Side-chain substitutions at a nanobody interface with a cytoplasmic protein

The target is a cytoplasmic protein, or possibly one domain of it. The site considered here is largely helical, with contributions from neighbouring strands, and the binder is a nanobody of 118 residues.

Target sequence: MDINGIKVASVERFNKYAEWLARQMVAGVPLASHACPHCGSALHAIANGDKGDQWDSTCACPVCDKMFHRSIIHGEGAPAINIIKLDRGW

Starting nanobody: QVQLQESGGGLVQPGGSLRLSCAASGFTFQDYFMSWVRQAPGEGREWVSSITALPNATYYADSVKGRFTIARDNVKNTLYLLMDSLKSDDTAVYYCARIDMHYAEISWGQGTQVTVSS

In silico complex, binder last:
């Protein structure tokens, strides 16, 4: 199924992500963008941490459902985002 | 270019009803996540409701659940907000919004004023 020209693995999961993202955008919450390491889709994460904060998450891509680890390191400007692809057996 | 034109606002008494419309052009309307957002005087923008492209799943802010209904007509490229049981706290300018998930961008209409006053 194509949404916004994007083929998605689960419409329900994508719609929940889309609703969440829309709420963050309307509220003016700072966001940082990165690509899914599996499918390349543009993904967005909350980026309102203080300088020195490090946020680590195990994430499922809302487009392709594949897992990755995301580390967000907040500094003086745009946060640094490190992505580790998670394959089966991790 | 994206164009969004809201209409249907007005002055209404508490307990009244209104139907807002948003005519969309310049993009493939049926493919986009669409939202209603409102802004009361002196306040920030408040998300009200969203409808997904397909299936047309609907989401509502707690403050409007059970009173407001979002709908879309993909043949007429029109987004709707049916507002029932209106309260003074619903007084705001209501904006139609197209949400671009790829770029994390919002395209806004001009807004339509809703005033609920006894």
């Amino acid at each position: 199924m194509d949404i916004n020209g994007i083929k998605v693995a689960s419409v329900e999961r994508f719609n929940k992500y889309a609703e969440w993202l829309a709420r963050q955008m309307v509220a003016g919450v700072p966001l940082a963008s990165h690509a899914c390491p599996h499918c390349g889709s543009a993904l967005h994460a909350i980026a309102n941490g203080d300088k020195g904060d490090q946020w680590d998450s195990t994430c499922a891509c809302p487009v392709c459902d594949k897992m990755f680890h995301r580390s967000i390191i907040h500094g003086e400007g745009a946060p640094a985002i490190n992505i580790i692809k998670l394959d089966r057996g991790w | 270019q994206v164009q969004l034109q809201e209409s249907g606002g007005g002055l209404v008494q508490p307990g009244g009803s209104l139907r807002l419309s948003c005519a969309a052009s310049g993009f493939t309307f049926q493919d986009y996540f669409m939202s209603w957002v409102r802004q009361a005087p002196g306040e920030g923008r408040e998300w009200v409701s969203s409808i997904t492209a397909l299936p047309n799943a609907t989401y509502y802010a707690d403050s409007v659940k059970g009173r407001f209904t979002i709908a879309r007509d993909n043949v007429k490229n029109t987004l709707y907000l049916l507002m029932d049981s209106l309260k003074s706290d619903d007084t705001a300018v209501y904006y139609c919004a197209r949400i671009d998930m790829h770029y994390a961008e919002i395209s806004w209409g001009q807004g339509t004023q809703v005033t609920v006053s006894s």

All structures and binding effects described here come from computed predictions of the complex, not from measurement. Residues are numbered sequentially along each chain, without an antibody numbering scheme. Every substitution is made in the binder, and each step is compared with the parent, the best design up to that point.

1. Ile99→Met alters a CDR3 residue that lies against Ala22 and Met25 of the target helix. Our model estimates that the substitution boosts binding, and the variant becomes the parent. Methionine touches the same residues, so the gain may come from a flexible, unbranched chain fitting this nonpolar patch more closely.

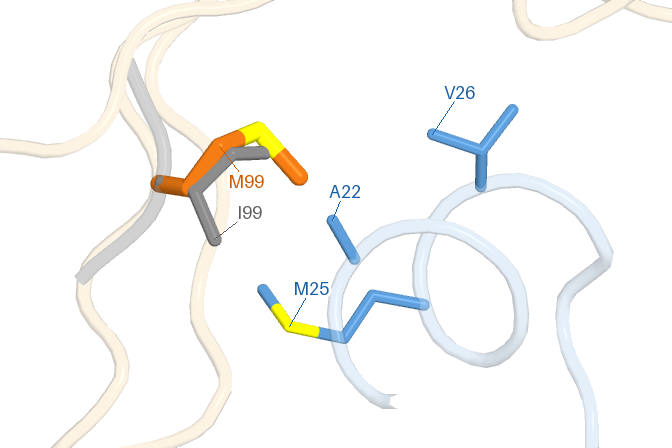
Ile99→Met, with the old side chain in gray, the new one in orange, and target Ala22, Met25 and Val26 in blue. Here and below, any dashes link polar atoms that lie close in one sampled model; the description keeps to bonds found in a majority of the models.

2. His102→Thr replaces a CDR3 residue that rests on target Ala42 and forms a backbone hydrogen bond with target His44. The predicted result is essentially unaltered binding, and the parent stands. Threonine gives up Ala42 but keeps the hydrogen bond, which suggests that the packing of the histidine ring contributes little.

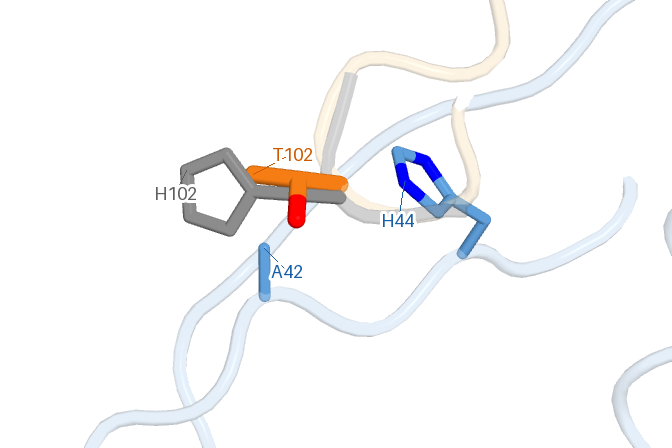
His102→Thr beside target Ala42 and His44.

3. Met101→Leu and Ala104→Leu are made together in CDR3. Met101 touches target Ala18 and Leu21 and has a backbone hydrogen bond to target His44, while Ala104 meets target Met25 and His44. In the modelled complex the pair reduces affinity, and it is set aside. Leu101 contacts target Ala18, Leu21, Ala22 and Met25, and Leu104 contacts target Leu21, Met25, Leu31 and His44. However, binder residues 101 and 102 lose their backbone bonds to His44, His102 leaves target Ala42, and a backbone bond between binder Asp31 and target Asn4 disappears. Added bulk may displace the loop, though this step cannot assign the loss to either leucine.

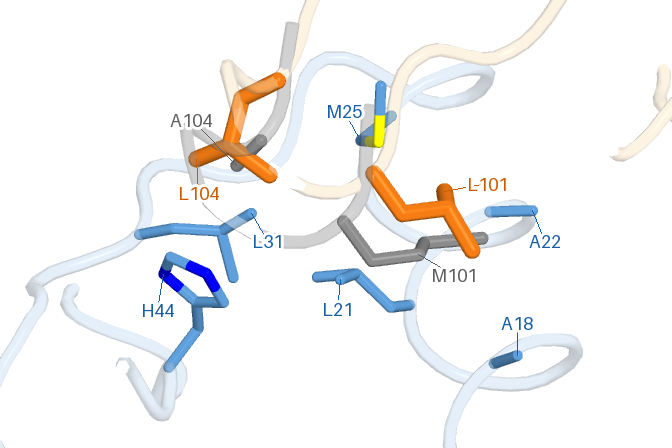
Met101→Leu and Ala104→Leu among target Ala18, Leu21, Ala22, Met25, Leu31 and His44.

4. Met101→Gln puts an amide where methionine meets target Ala18 and Leu21. Should it be made, recognition of the target is expected to deteriorate, so the parent is retained. Glutamine touches target Phe14 and Leu21 but lacks the backbone bond to target His44, and binder Asp31 loses its bond to target Asn4. A polar group is probably costly to desolvate in such hydrophobic surroundings.

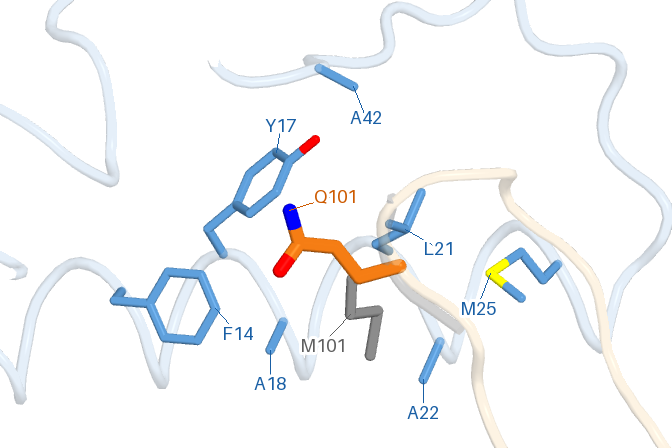
Met101→Gln with nearby target residues, including Phe14, Ala18 and Leu21.

5. Met99→Leu introduces a branch into the side chain covering target Ala22 and Met25. Incorporating it is predicted to reduce affinity, and Met99 stays. Leucine reaches only Ala22, and the bond from binder Asp31 to target Asn4 is again absent. Both leucine and isoleucine fall short of methionine, so shape seems to matter here beyond hydrophobicity alone.

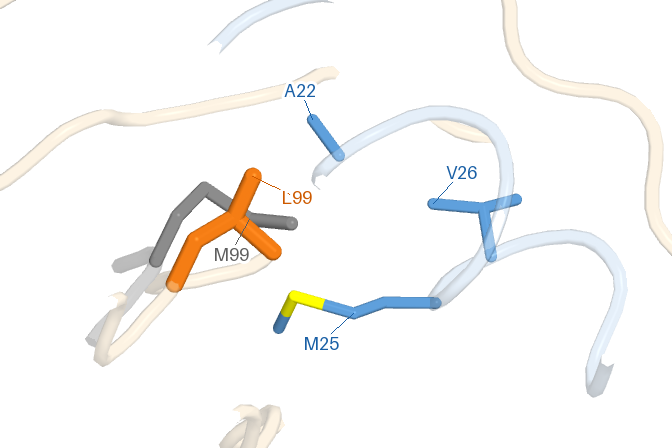
Met99→Leu facing target Ala22, Met25 and Val26.

6. Pro55→Leu changes a CDR2 residue that touches target Val11 in the starting design but has no consistent contact in the parent. The variant's computed affinity is higher, and it becomes the parent. Leu55 lies against target Met1 and Val11. Nearby, binder Thr52 and the backbone of binder Leu54 gain hydrogen bonds to target Asn15, and Leu54 meets target Phe14, although binder Asp31 loses its bond to target Asn4. Besides adding nonpolar surface, replacing the rigid proline may let the loop settle against the helix.

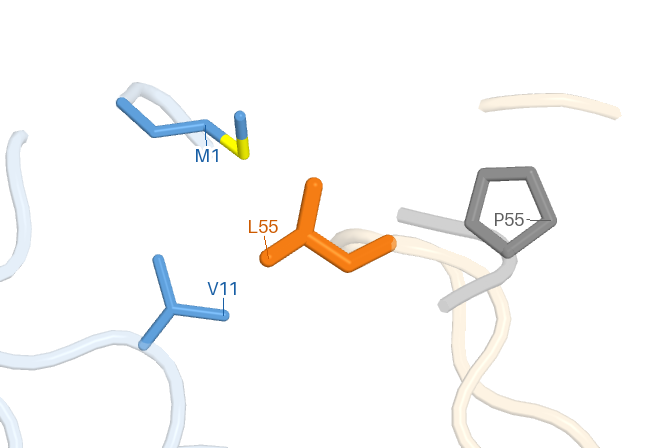
Pro55→Leu next to target Met1 and Val11.

7. Met101→Leu is now made alone, in a parent whose methionine touches target Ala18, Leu21 and Ala22. Our model estimates no appreciable change in binding, and the parent is kept. Leucine loses Ala22 but preserves the other contacts and the backbone bond to target His44. This tolerance points to Leu104 as the likelier cause of the loss in step 3, although the parents differ.

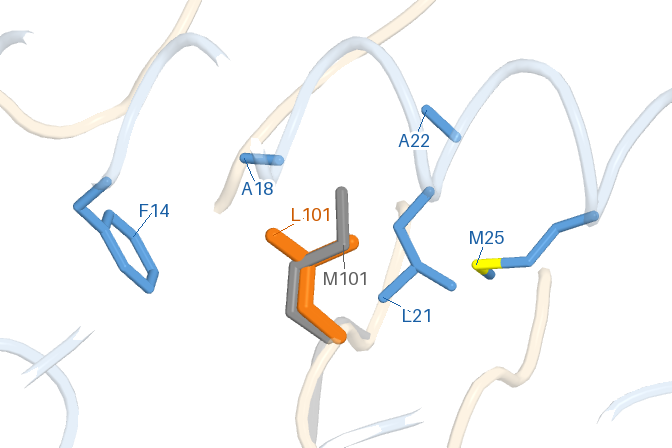
Met101→Leu amid target Phe14, Ala18, Leu21, Ala22 and Met25.

8. Leu55→Phe places an aromatic ring where leucine contacts target Met1 and Val11. What it produces in the prediction is weaker binding, so Leu55 remains. Phenylalanine has the same partners, but the hydrogen bond between binder Thr52 and target Asn15 is lost. The larger ring may shift CDR2 enough to spoil that bond's geometry.

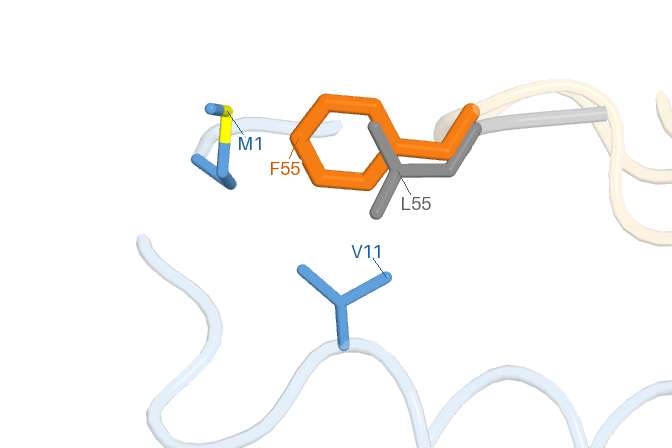
Leu55→Phe alongside target Met1 and Val11.

9. Thr52→Asn in CDR2 is combined with Glu105→Asp in CDR3. Thr52 both rests against and hydrogen-bonds to target Asn15, whereas Glu105 only grazes target Met25. The pair is modelled as a strongly affinity-reducing change and is dropped. Asn52 keeps the hydrogen bond without the packing, and Asp105 remains marginal. Binder Leu54 loses target Val11 and Phe14, and binder Phe33 loses target Glu19. The pattern suggests a disturbed CDR2, but neither substitution is tested separately.

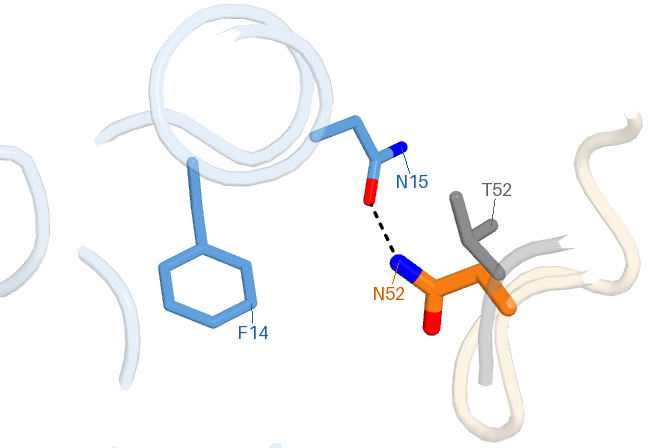
Thr52→Asn near target Phe14 and Asn15.

10. Tyr59→Phe removes the hydroxyl from a CDR2 ring that lies on target Glu19. With this substitution, recognition is predicted to deteriorate, and tyrosine is retained. Phenylalanine touches target Asn15 as well as Glu19, yet binder Thr52 loses its hydrogen bond to Asn15, as in step 8. The hydroxyl may indirectly support the polar arrangement there.

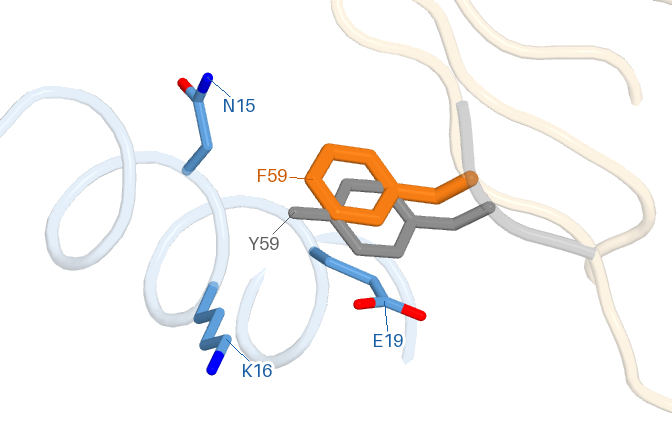
Tyr59→Phe with target Asn15, Lys16 and Glu19.

11. Phe33→Val in CDR1 is paired with Met101→Leu. Phe33 covers target Ala18, Glu19 and Ala22, and Met101 touches target Ala18, Leu21 and Ala22. Incorporating both is expected to boost affinity, and both pass into the new parent. Val33 only brushes Ala18, while Leu101 keeps Ala18, Leu21 and the backbone bond to target His44. Binder Ala57 gains contact with target Asn15, and binder Leu54 leaves target Val11. Because Met101→Leu alone is neutral on the same parent, Val33 probably supplies the gain, alone or in concert with leucine, perhaps by relieving crowding against the helix.

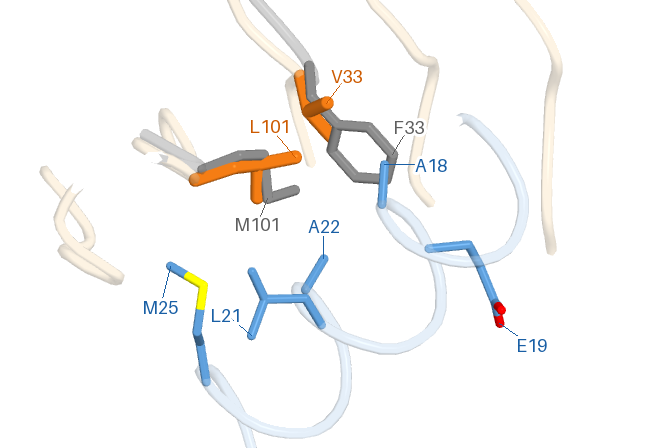
Phe33→Val and Met101→Leu opposite target Ala18, Glu19, Leu21, Ala22 and Met25.

12. Ala104→Phe enlarges the side chain that sits against target Met25 and His44. The variant's predicted affinity is far lower than the parent's, and alanine stays. The ring adds contacts with target Leu21 and Leu31, but binder His102 loses both target Ala42 and its backbone bond to His44. As step 3 suggests, bulk here seems to pry the loop away from the target strand.

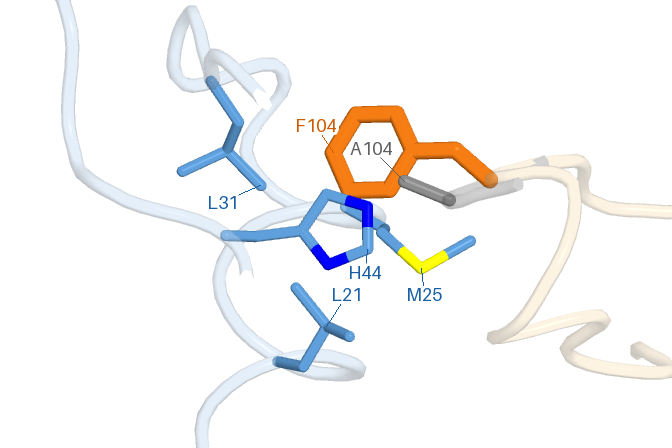
Ala104→Phe among target Leu21, Met25, Leu31 and His44.

13. Asp100→Gly removes a CDR3 side chain at a position with only glancing contact to target Met25. Our model estimates that binding is greatly diminished, and the parent stands. The variant cannot be placed reliably on the target, so contacts do not explain the result. Aspartate may help to hold the loop in shape, whereas glycine would allow it many more conformations.

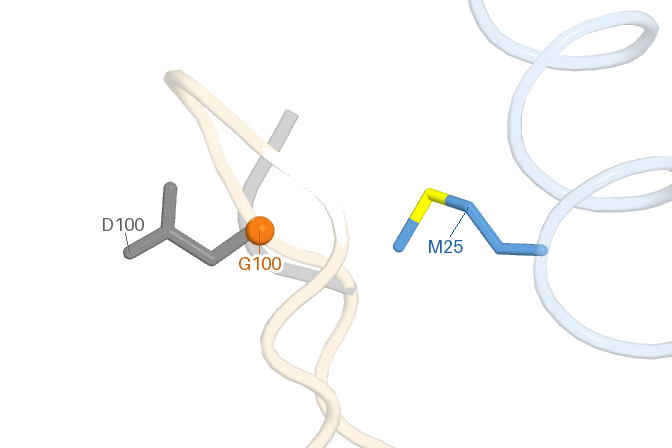
Asp100→Gly, laid onto the parent's pose, near target Met25.

14. Leu54→Thr and Leu101→Ile are made together. Leu54 contacts target Ile3, Val8 and Phe14, and Leu101 contacts target Ala18 and Leu21. The computed result is weaker binding, and neither is carried forward. Thr54 keeps Ile3 but trades Val8 and Phe14 for target Val11, while Ile101 adds Phe14. Their respective backbone bonds to target Asn15 and His44 survive. A smaller, polar threonine may cover the hydrophobic patch poorly, but the isoleucine could also be responsible.

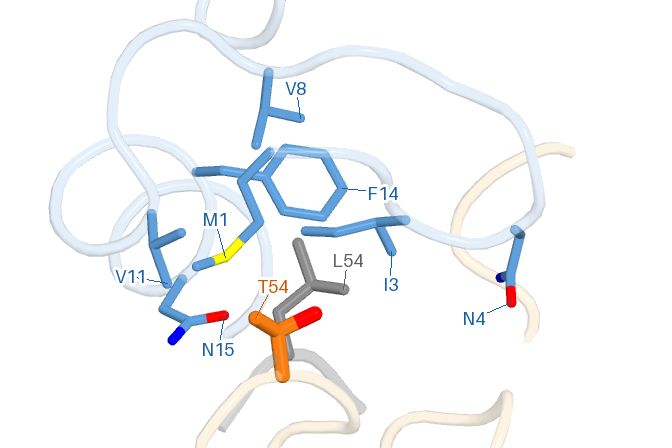
Leu54→Thr with surrounding target residues, including Ile3, Val8, Val11, Phe14 and Asn15.

15. Ala104→Tyr sets a phenolic ring where alanine meets target Met25 and His44. In the predicted complex this is a strongly affinity-reducing change, and it is not kept. Tyrosine contacts only target Leu21, and binder His102 again loses target Ala42 and its bond to His44. Every larger residue tried here accompanies this same disruption, which argues for a limit on size.

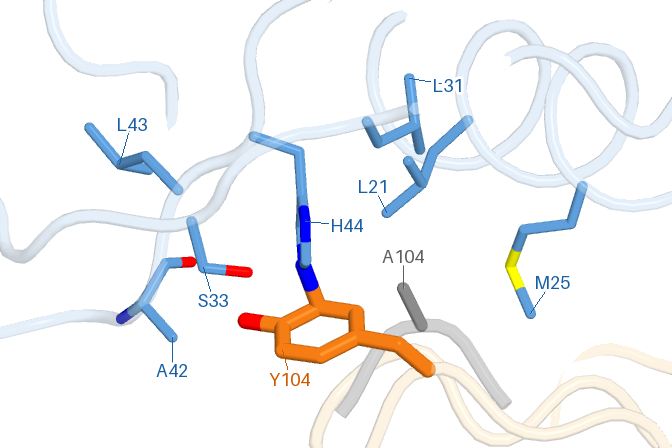
Ala104→Tyr with neighbouring target residues, including Leu21, Met25, Ala42 and His44.

16. Asp31→Thr removes a charge from CDR1, at a position with no persistent target contact in the parent. Should it be made, recognition is expected to continue much as before, so the parent is unchanged. Threonine merely skims target Ile3 and Asn4, consistent with a peripheral position that contributes little.

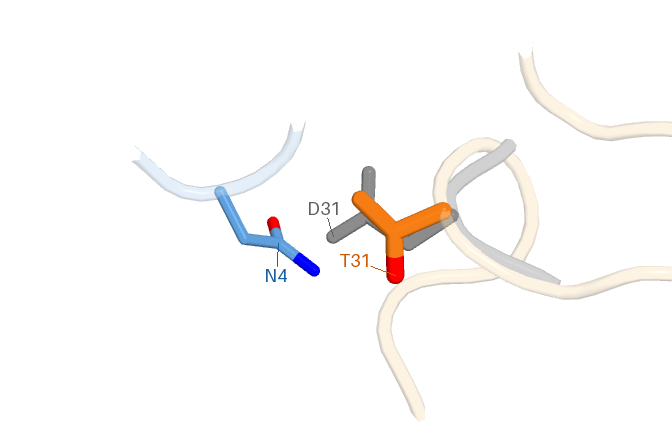
Asp31→Thr beside target Asn4.

17. Ile106→Leu moves the branch point of a CDR3 side chain that spans target Met25 and Val26. Incorporating it is predicted to reduce affinity, and isoleucine is retained. Leucine keeps Met25 but no longer meets Val26. The two side chains are isomers, so the difference probably lies in how their shapes match the helix surface.

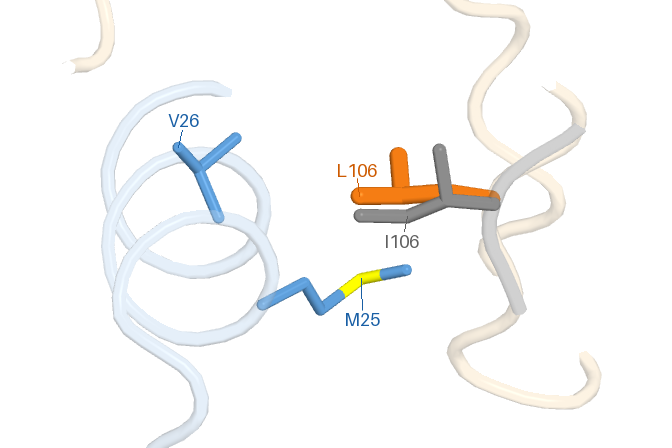
Ile106→Leu facing target Met25 and Val26.

18. Leu101→Asp brings a carboxylate to the position that touches target Ala18 and Leu21 and bonds through its backbone to target His44. The variant's modelled affinity is far lower than the parent's, and leucine stays. No dependable bound arrangement emerges, so new contacts cannot be assigned. Burying a charge against nonpolar residues is a likely cause, in keeping with the milder penalty for neutral glutamine.

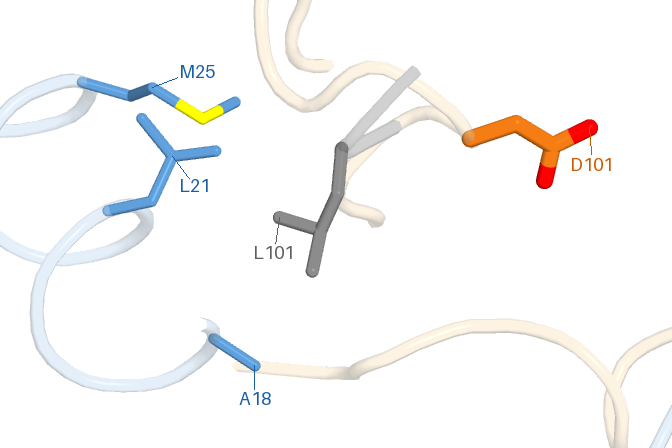
Leu101→Asp, superposed on the parent's pose, with target Ala18, Leu21 and Met25.

The best design overall is the variant from step 11, which carries Phe33→Val, Pro55→Leu, Ile99→Met and Met101→Leu. It is predicted to bind far better than the starting nanobody, and its interface is modelled with confidence.

Final nanobody: QVQLQESGGGLVQPGGSLRLSCAASGFTFQDYVMSWVRQAPGEGREWVSSITALLNATYYADSVKGRFTIARDNVKNTLYLLMDSLKSDDTAVYYCARMDLHYAEISWGQGTQVTVSS

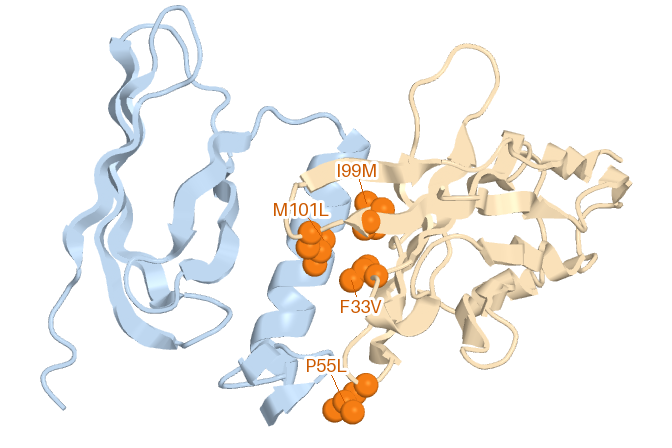
The whole final complex, with the target in pale blue, the binder in pale orange and the side chains that differ from the start as orange spheres.

The predictions favour a binder that covers the target's nonpolar helix face with closely fitted side chains. In CDR3 this means methionine at 99 against target Ala22 and Met25, leucine or methionine at 101 against target Ala18 and Leu21, and isoleucine at 106 across target Met25 and Val26. Alanine at 104 appears to leave room for the backbone of binder residues 101 and 102 to bond with target His44. Binder Asp100 is worth keeping despite its slight contact. The framework residues Val37 and Trp47 also cover target Val26, although neither is varied.

In CDR2 the predictions favour leucine at 55 against target Val11, and the best design retains Leu54 on target Ile3, Val8 and Phe14, with binder Thr52 and Tyr59 around target Asn15. In CDR1, valine is preferred to phenylalanine at 33, at least alongside Leu101. Binder positions 31 and 102 tolerate threonine. The changes to avoid are bulk at 104, polarity or charge at 101, glycine at 100, branched chains at 99, leucine at 106, and phenylalanine at 55 or 59. Throughout, added nonpolar contact is not predicted to pay when it costs the hydrogen bonds to target Asn15 or His44.